Side-chain replacements in a minibinder against a chalcone isomerase domain-containing protein

The surface covered by the binder, on a chalcone isomerase domain-containing protein from Desulfuromonadales, comprised a hydrophobic stretch of strand and loop and a neighbouring helix bearing several charged side chains. All structures and outcomes described here were computed, and none was tested by experiment.

Target sequence: MNNRLSATLWLFAIGLVLQASSLQAAEIKGVTFAERHLVDQTELRITGMGVLTWALLFDVYVGAFYLPKGMSGERWAEDVPKRLELSYLRSISAEDFSRASDKLLRKQLPPGQYQALAERLQEFYRLFRDIRPGDRYSLTYTPAAGTELRLNEELLGAAPGADFAVAYFGLWLGPEPIDKGFRDRLLKGG

Starting binder, 83 residues: DDDDEEAFRALYYIILYNPDAGLAIIKRFFLDDDAEKLMDRLKELKREGNFDEFEYIVRPIFDAILFQLDDGDPNSKNAPFTL

A model of the two together, with the target as the first chain:
């Protein structure tokens, strides 16, 4: 009798704790993401989260993507506010990050499109810092401010233009992403 | 591209049939702890006969080595997760 009542209360309490955690923040691999961000009076909401795993073995970072409330993740390329957060699980040098980004963009983009972005890309690469485990980058685009880069909420700089944003967010979200599974989790909520 | 695929197959068979030599090659381009973890996983997959996943793991190792040789700092080893 008493054990059944205690178990029922315990299961109910566990259920309440899990629900409360879900309502306040999203979590993956022990990393938390806010469920919403207010960006220039626009409320952004998580569209999805994922883990980037290299060679099925090394977890590199966890990420979360955000679009305006009610917007489907597949609309990521529209000229709307958007945010990508990447919480790193391993160290990466600024040079390795910029080199890998640039190599992929040169491969993905038509030469004329790359050429139109080249100066902005070079300036953007100069903003990167060396990353240690636990560091968090964010990319936040608005039409007014362009694509802003933050490290641990410190603004490092921005690159203007919706064309820049589509190209750079496209590294994760586009038709030839770094990892198709990671893209799909970011765009579809899992 | 044909040369790259030939080089990939060479690395694949070195790792498969001479894991000590494979580990030595990987250690030239990866941090020691990462290289040993990769090799331990590849040895496990070989024992299981899971050669599809074995090749799936060797491919990004090869790609990272090519990236290091083409565009990398020769004094910096790959973290196998640059982006």
């Amino acid at each position: 009798m008493n054990n059944r009542l205690s178990a029922t209360l315990w299961l109910f309490a566990i259920g309440l704790v899990l629900q409360a955690s879900s309502l306040q923040a999203a979590e993956i691999k022990g990393v938390t993401f806010a469920e919403r961000h207010l960006v220039d009076q626009t409320e952004l909401r998580i569209t999805g989260m994922g883990v980037l795993t290299w060679a099925l073995l090394f977890d590199v970072y966890v990420g979360a993507f955000y679009l305006p409330k009610g917007m489907s993740g597949e609309r990521w390329a529209e000229d709307v506010p958007k945010r990508l957060e990447l919480s790193y699980l391993r160290s990466i040098s600024a040079e390795d990050f910029s080199r890998a980004s640039d190599k992929l963009l040169r491969k993905q983009l038509p030469p004329g499109q790359y050429q139109a972005l080249a100066e902005r890309l070079q300036e953007f690469y100069r903003l990167f810092r060396d990353i240690r485990p636990g560091d968090r980058y964010s990319l936040t685009y608005t039409p007014a401010a362009g694509t802003e880069l933050r490290l641990n909420e410190e603004l490092l700089g921005a690159a203007p233009g919706a064309d820049f944003a589509v190209a750079y967010f496209g590294l994760w979200l586009g038709p030839e992403p770094i990892d198709k599974g990671f893209r799909d989790r970011l765009l579809k909520g899992g | 591209d044909d040369d790259d695929e030939e080089a990939f197959r060479a690395l694949y068979y070195i790792i498969l049939y001479n894991p000590d030599a494979g580990l030595a090659i990987i250690k030239r381009f990866f941090l020691d702890d990462d290289a040993e973890k990769l090799m331990d996983r590849l040895k496990e997959l070989k024992r299981e006969g899971n050669f599809d996943e074995f090749e799936y793991i060797v491919r990004p190792i090869f790609d990272a080595i090519l990236f290091q040789l083409d565009d990398g700092d020769p004094n910096s080893k790959n973290a196998p997760f640059t982006l």

In the starting model, binder F30, L38, P60, P80 and F81 gathered around target W54, and binder D34 formed a salt bridge with target R90. Along the target helix, binder F67 lay against R99, A100 and K103, while the terminal L83 met target F97, A100, S101 and I178. Each variant was built from, and compared with, the best design to that point, termed the parent.

1. Tagged with G72D and L83I, the binder was predicted to bind the target far less readily. Binder G72 had only grazed target R99, whereas L83 had occupied a largely hydrophobic site. The variant could not be placed reliably, so neither the added charge nor the altered branching could be singled out.

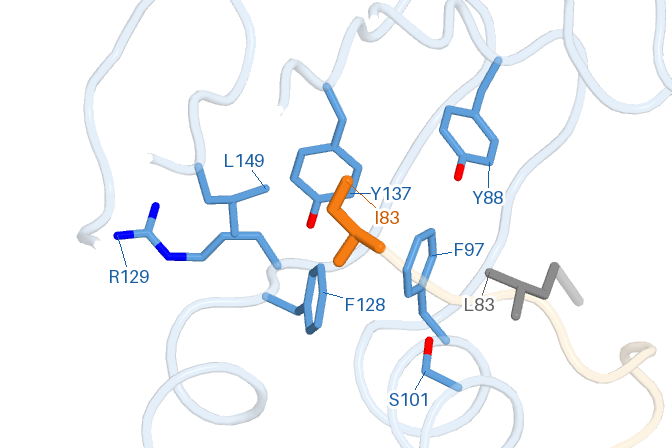
L83I near target Y88, F97 and S101, with the variant laid onto the parent's pose, the old side chain gray, the new one orange and target residues blue. These views use one predicted model apiece and draw its polar contacts as dashes; only those that persist from model to model count as bonds in the text.

2. Carrying F67L and P80W, the binder was predicted to bind much like the parent, which was retained. Binder L67 kept only target K103 as a partner. W80 lacked proline's backbone hydrogen bond to target W54 but extended to V60 and R90, while binder F81 lost target F58 and R90 and gained I92. Gains and losses may have cancelled.

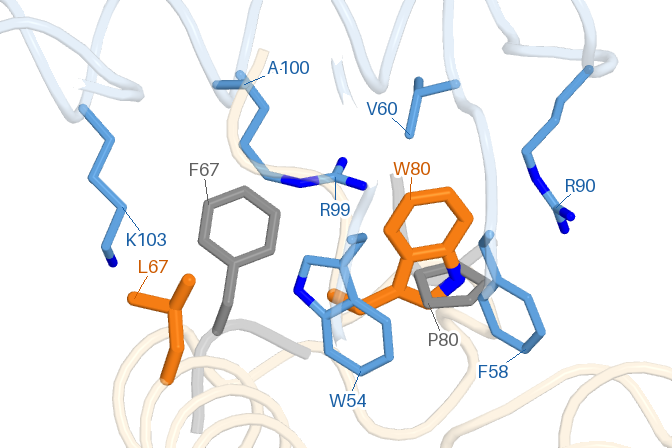
P80W and F67L with target W54, V60, R90 and K103.

3. With L38F, F67L and L83F in place, modelled engagement of the target was far worse than the parent's. No dependable binding geometry emerged. Binder L38 had nestled among target W54, L57 and F58, where a ring might have caused crowding, but its replacement was not tested alone.

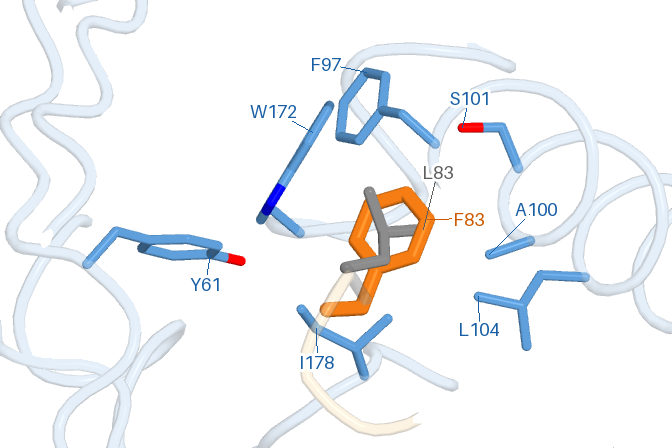
L83F with target F97, A100, L104 and I178.

4. Introduced into the parent, F30Y and D34T produced a large loss in predicted binding. Binder F30 had rested on target W54, and D34 had touched F58 and paired with R90. Threonine could not supply that salt bridge, a plausible cost, although the variant's placement was too uncertain to show what changed.

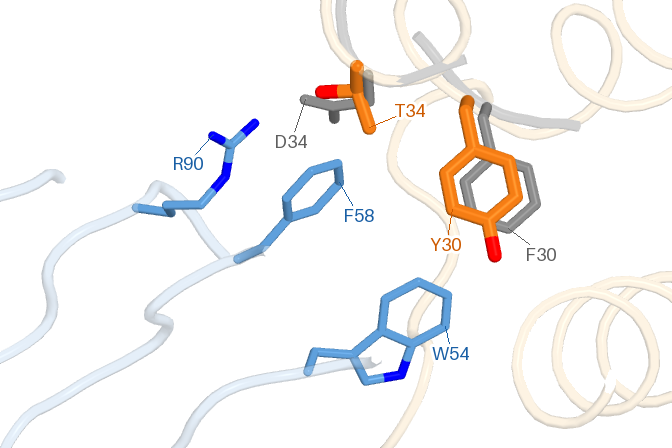
D34T and F30Y with target W54, F58 and R90, the variant laid onto the parent's pose.

5. Benchmarked against the parent, the T82A and L83F variant ranked higher for predicted binding and became the new parent. Binder A82 preserved the contact with target D96, while F83 kept A100 and exchanged F97, S101 and I178 for L104. Binder D73 also no longer lay close to the like-charged target E95. Either replacement could have been responsible.

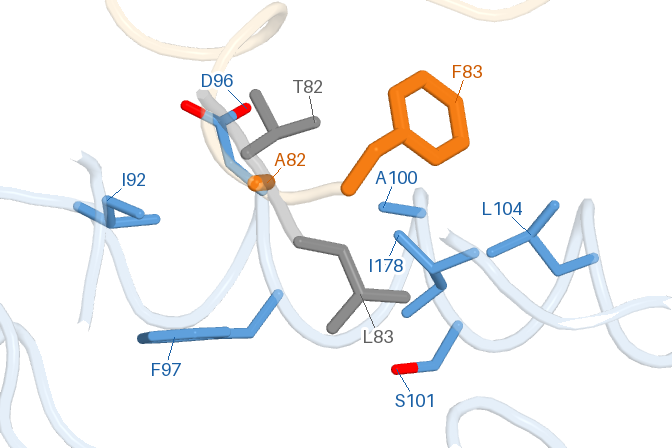
L83F and T82A with target D96, F97, A100 and L104.

6. The computed affinity of the G72K and A82Q variant seemed lower than the parent's. Binder K72 found no lasting partner, and the longer Q82 touched target I92 as well as D96. Although binder D71 gained a salt bridge to target R99, hydrogen bonds to R99 and R90 disappeared and binder D73 again approached target E95, perhaps outweighing the gain.

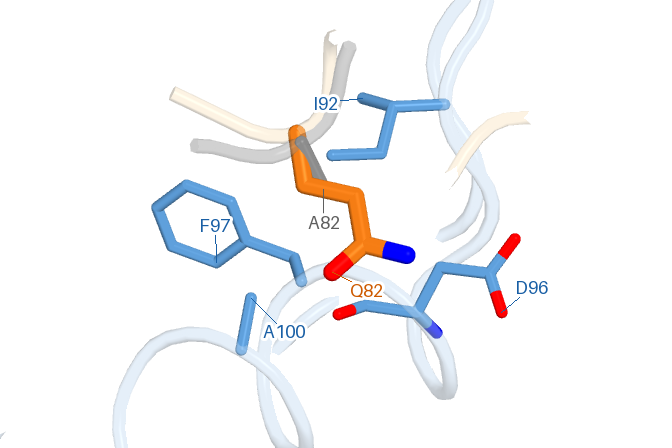
A82Q with target I92, D96, F97 and A100.

7. With D73N, the binder was expected to bind the target about as before, and the parent was kept. This binder loop residue had skimmed target R99, and as asparagine it skimmed both E95 and R99. Its charge apparently mattered little at so peripheral a position.

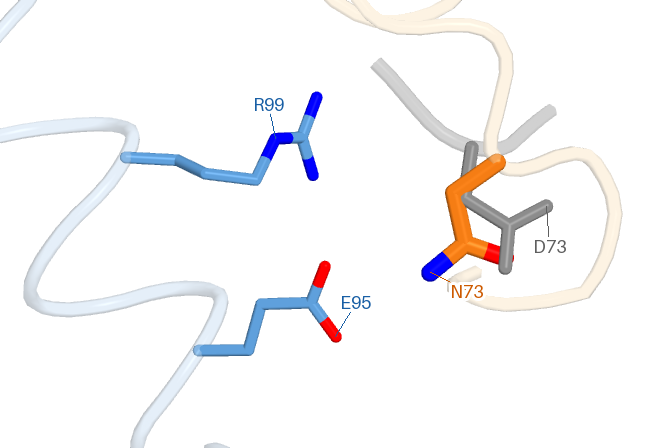
D73N with target E95 and R99.

8. Carrying S76D, the binder was predicted to bind better than the parent, which it succeeded. The hydrogen bond from this binder loop position moved from target D96 to S93, and binder D70 replaced D71 in a backbone hydrogen bond to target R99. A carboxylate is a good acceptor, and the bond to S93 may have outweighed repulsion from nearby D96.

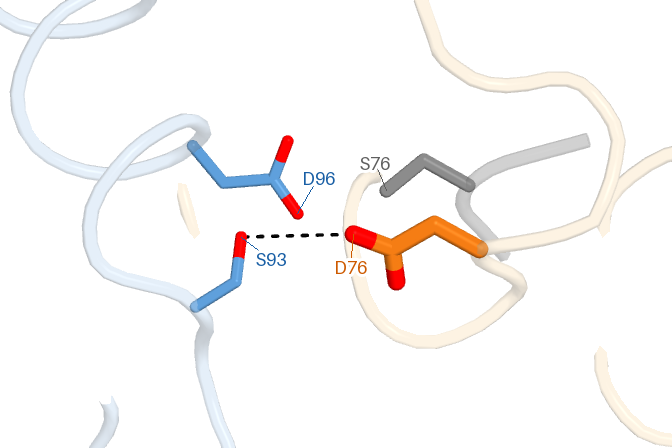
S76D with target S93 and D96.

9. With E53I, A64G and P80F in place, the target was engaged less well in the model. Binder I53 drew back from target L56, G64 lost alanine's contact with target W54, and F80 lay against W54 without the former backbone hydrogen bond. Glycine might also have loosened the binder's fourth helix, but the effects were not separated.

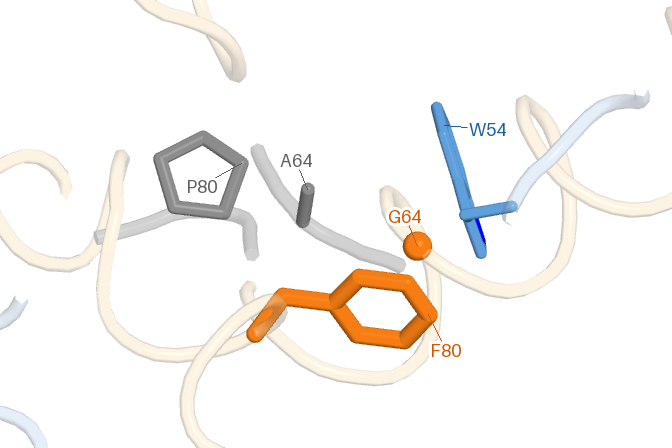
P80F and A64G with target W54.

10. Together, R41Y, G72Y and F83V produced a large loss in predicted binding. Binder Y41 still met target L57, Y72 made no persistent contact, and the smaller V83 traded target K103 for I178. The whole binder shifted, and its F67 and D70 lost their hold on target R99, which may have mattered more than any local change.

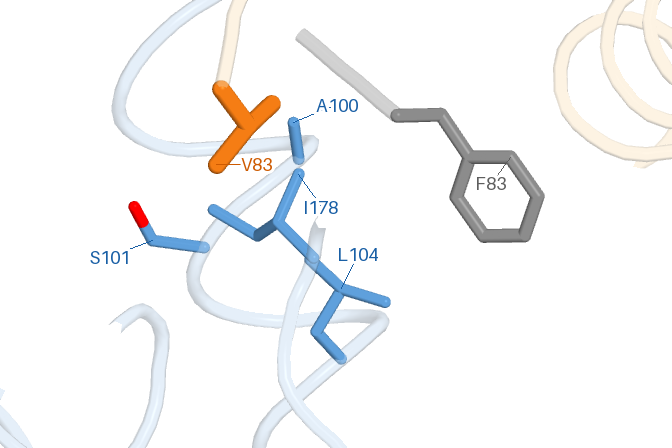
F83V with target A100, L104 and I178, the parent laid onto the variant's pose.

11. Set against the parent, the L16Y, E53T and P80A variant ranked higher for predicted binding and was carried forward. Binder position 16 remained without a steady partner, and T53 only brushed target L56. A80 kept the backbone hydrogen bond to target W54 and also sat snugly against it, while binder I57 gained target A55. A closer fit there was one possible explanation.

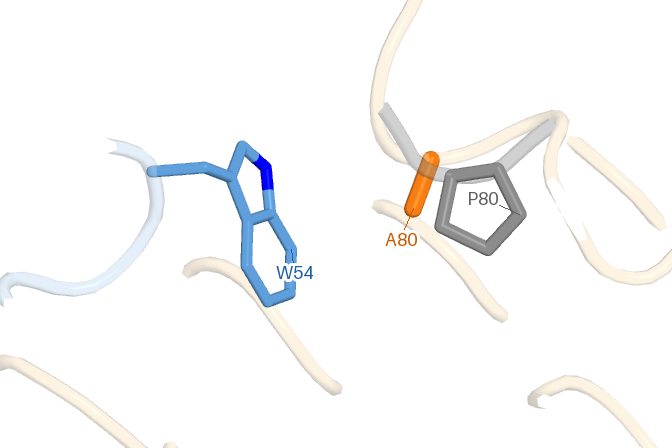
P80A with target W54.

12. The P60S, D70E and F83L variant appeared to have a higher computed affinity and became the parent. Binder S60 retained contact with target W54 and A55, and serine may have suited the helix better than proline. The longer E70 exchanged a backbone hydrogen bond to target R99 for a salt bridge with K103. The restored L83 only grazed target A100 and I178, and binder A80 lost its hydrogen bond to target W54, so the improvement came despite some losses.

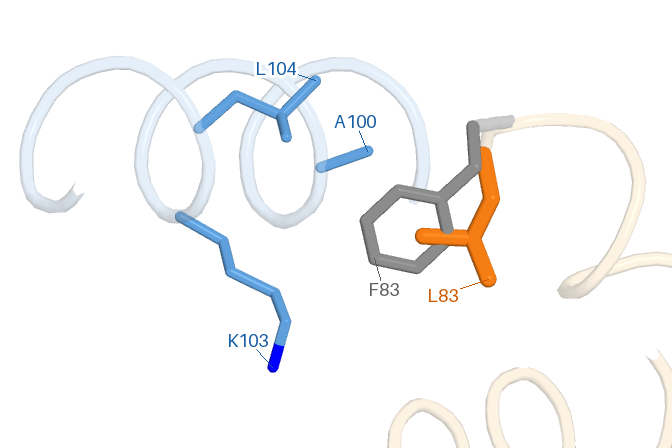
F83L with target A100, K103 and L104.

13. Bearing D34Y, A80V and A82R, the binder was predicted to bind far less readily. Binder Y34 offered target R90 a hydrogen bond in place of the salt bridge, V80 largely lost target W54, and R82 moved from target D96 to A100. The bond from binder D76 to target S93 also vanished, suggesting that the larger side chains had unsettled the binder's terminal segment.

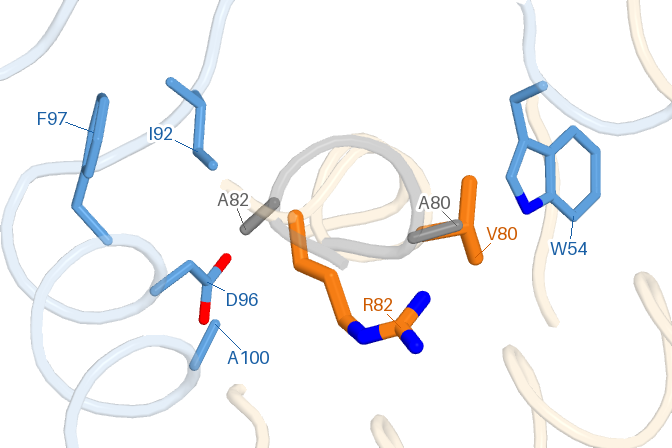
A82R and A80V with target W54, D96 and A100.

14. Carrying A82I alone, the binder was modelled as binding far worse than the parent. Isoleucine contacted target I92 instead of D96, while binder A80 left target W54 and F67 left target R99. The added bulk probably displaced neighbouring contacts, consistent with the lower rankings of the variants containing glutamine or arginine here.

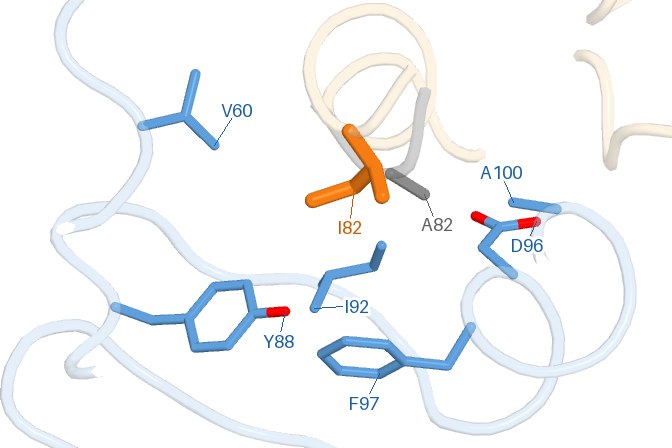
A82I with target I92, D96, F97 and A100.

15. With A80S in place, predicted engagement of the target was worse than the parent's. Binder S80 still touched target W54, but F81 lost target I92, and hydrogen bonds appeared elsewhere. The contacts did not clearly explain the result, although a hydroxyl may have been unwelcome beside the tryptophan ring.

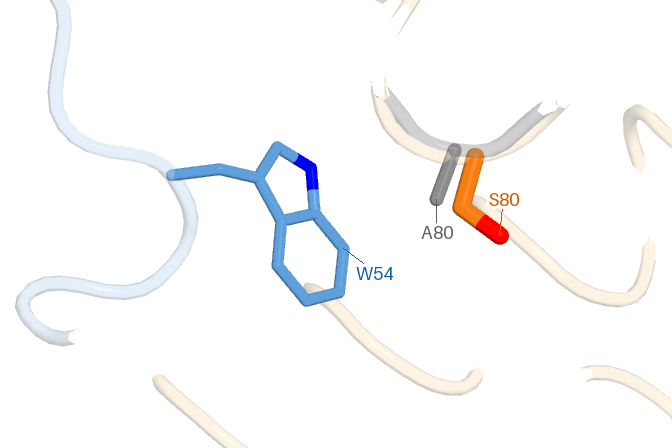
A80S with target W54.

16. Introduced into the parent, T53S, I61L and A79K produced a large loss in predicted binding. Binder positions 53 and 61 remained marginal to target L56 and W54, respectively. K79 reached target D96 but brought a positive charge near R99, a possible source of repulsion that was not isolated from the other replacements.

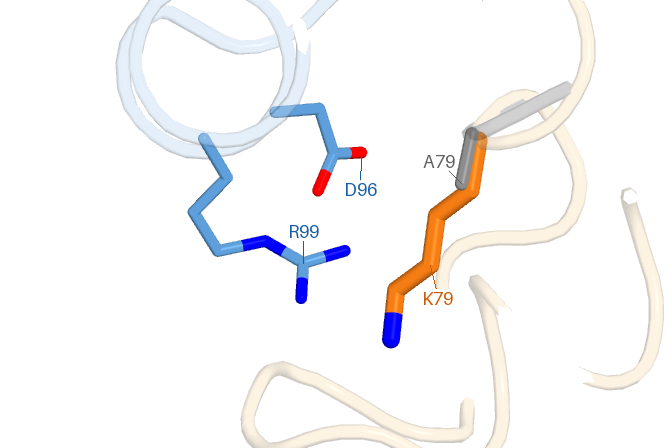
A79K with target D96 and R99.

17. Compared with the parent, the F30Q and F81L variant ranked far lower for predicted binding. Binder Q30 still met target W54. Whereas binder F81 had spanned target W54, F58, V60, R90 and I92, leucine retained only W54. Losing the broad aromatic ring was the likelier cause, though the polar glutamine may have contributed.

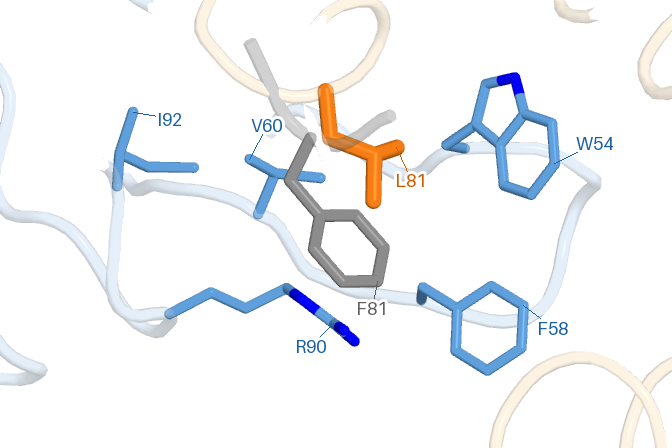
F81L with target W54, F58, V60, R90 and I92.

The best design was variant 12, whose predicted binding far exceeded that of the starting binder and whose interface was modelled with confidence. It carried L16Y, E53T, P60S, D70E, S76D, P80A and T82A, with position 83 returned to leucine.

Final sequence: DDDDEEAFRALYYIIYYNPDAGLAIIKRFFLDDDAEKLMDRLKELKREGNFDTFEYIVRSIFDAILFQLEDGDPNDKNAAFAL

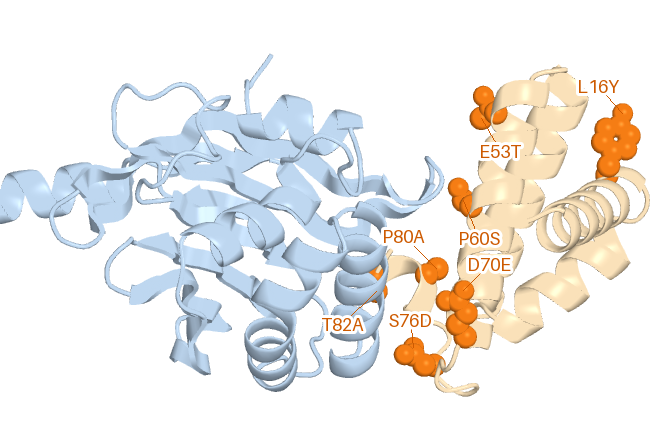
The final complex, with the target pale blue, the binder pale orange and side chains differing from the start shown as orange spheres.

Overall, the predictions favored a close, largely nonpolar enclosure of target W54 and F58 by binder F30, L38, A64, A80 and the aromatic F81, with binder Y56, I57 and S60 covering target A55. On the target helix, they favored binder F67 against R99, A100 and K103, and a small alanine at binder position 82 against target D96. Acidic binder side chains suited the polar margin: D34 facing target R90, E70 facing K103 and D76 facing S93. Single replacements supported aspartate at 76 and argued against isoleucine at 82 and serine at 80. Less certainly, because the evidence came from combined replacements, the predictions also discouraged shrinking F81, removing the charge at 34, placing lysine at 79 and substituting the glycine at 72.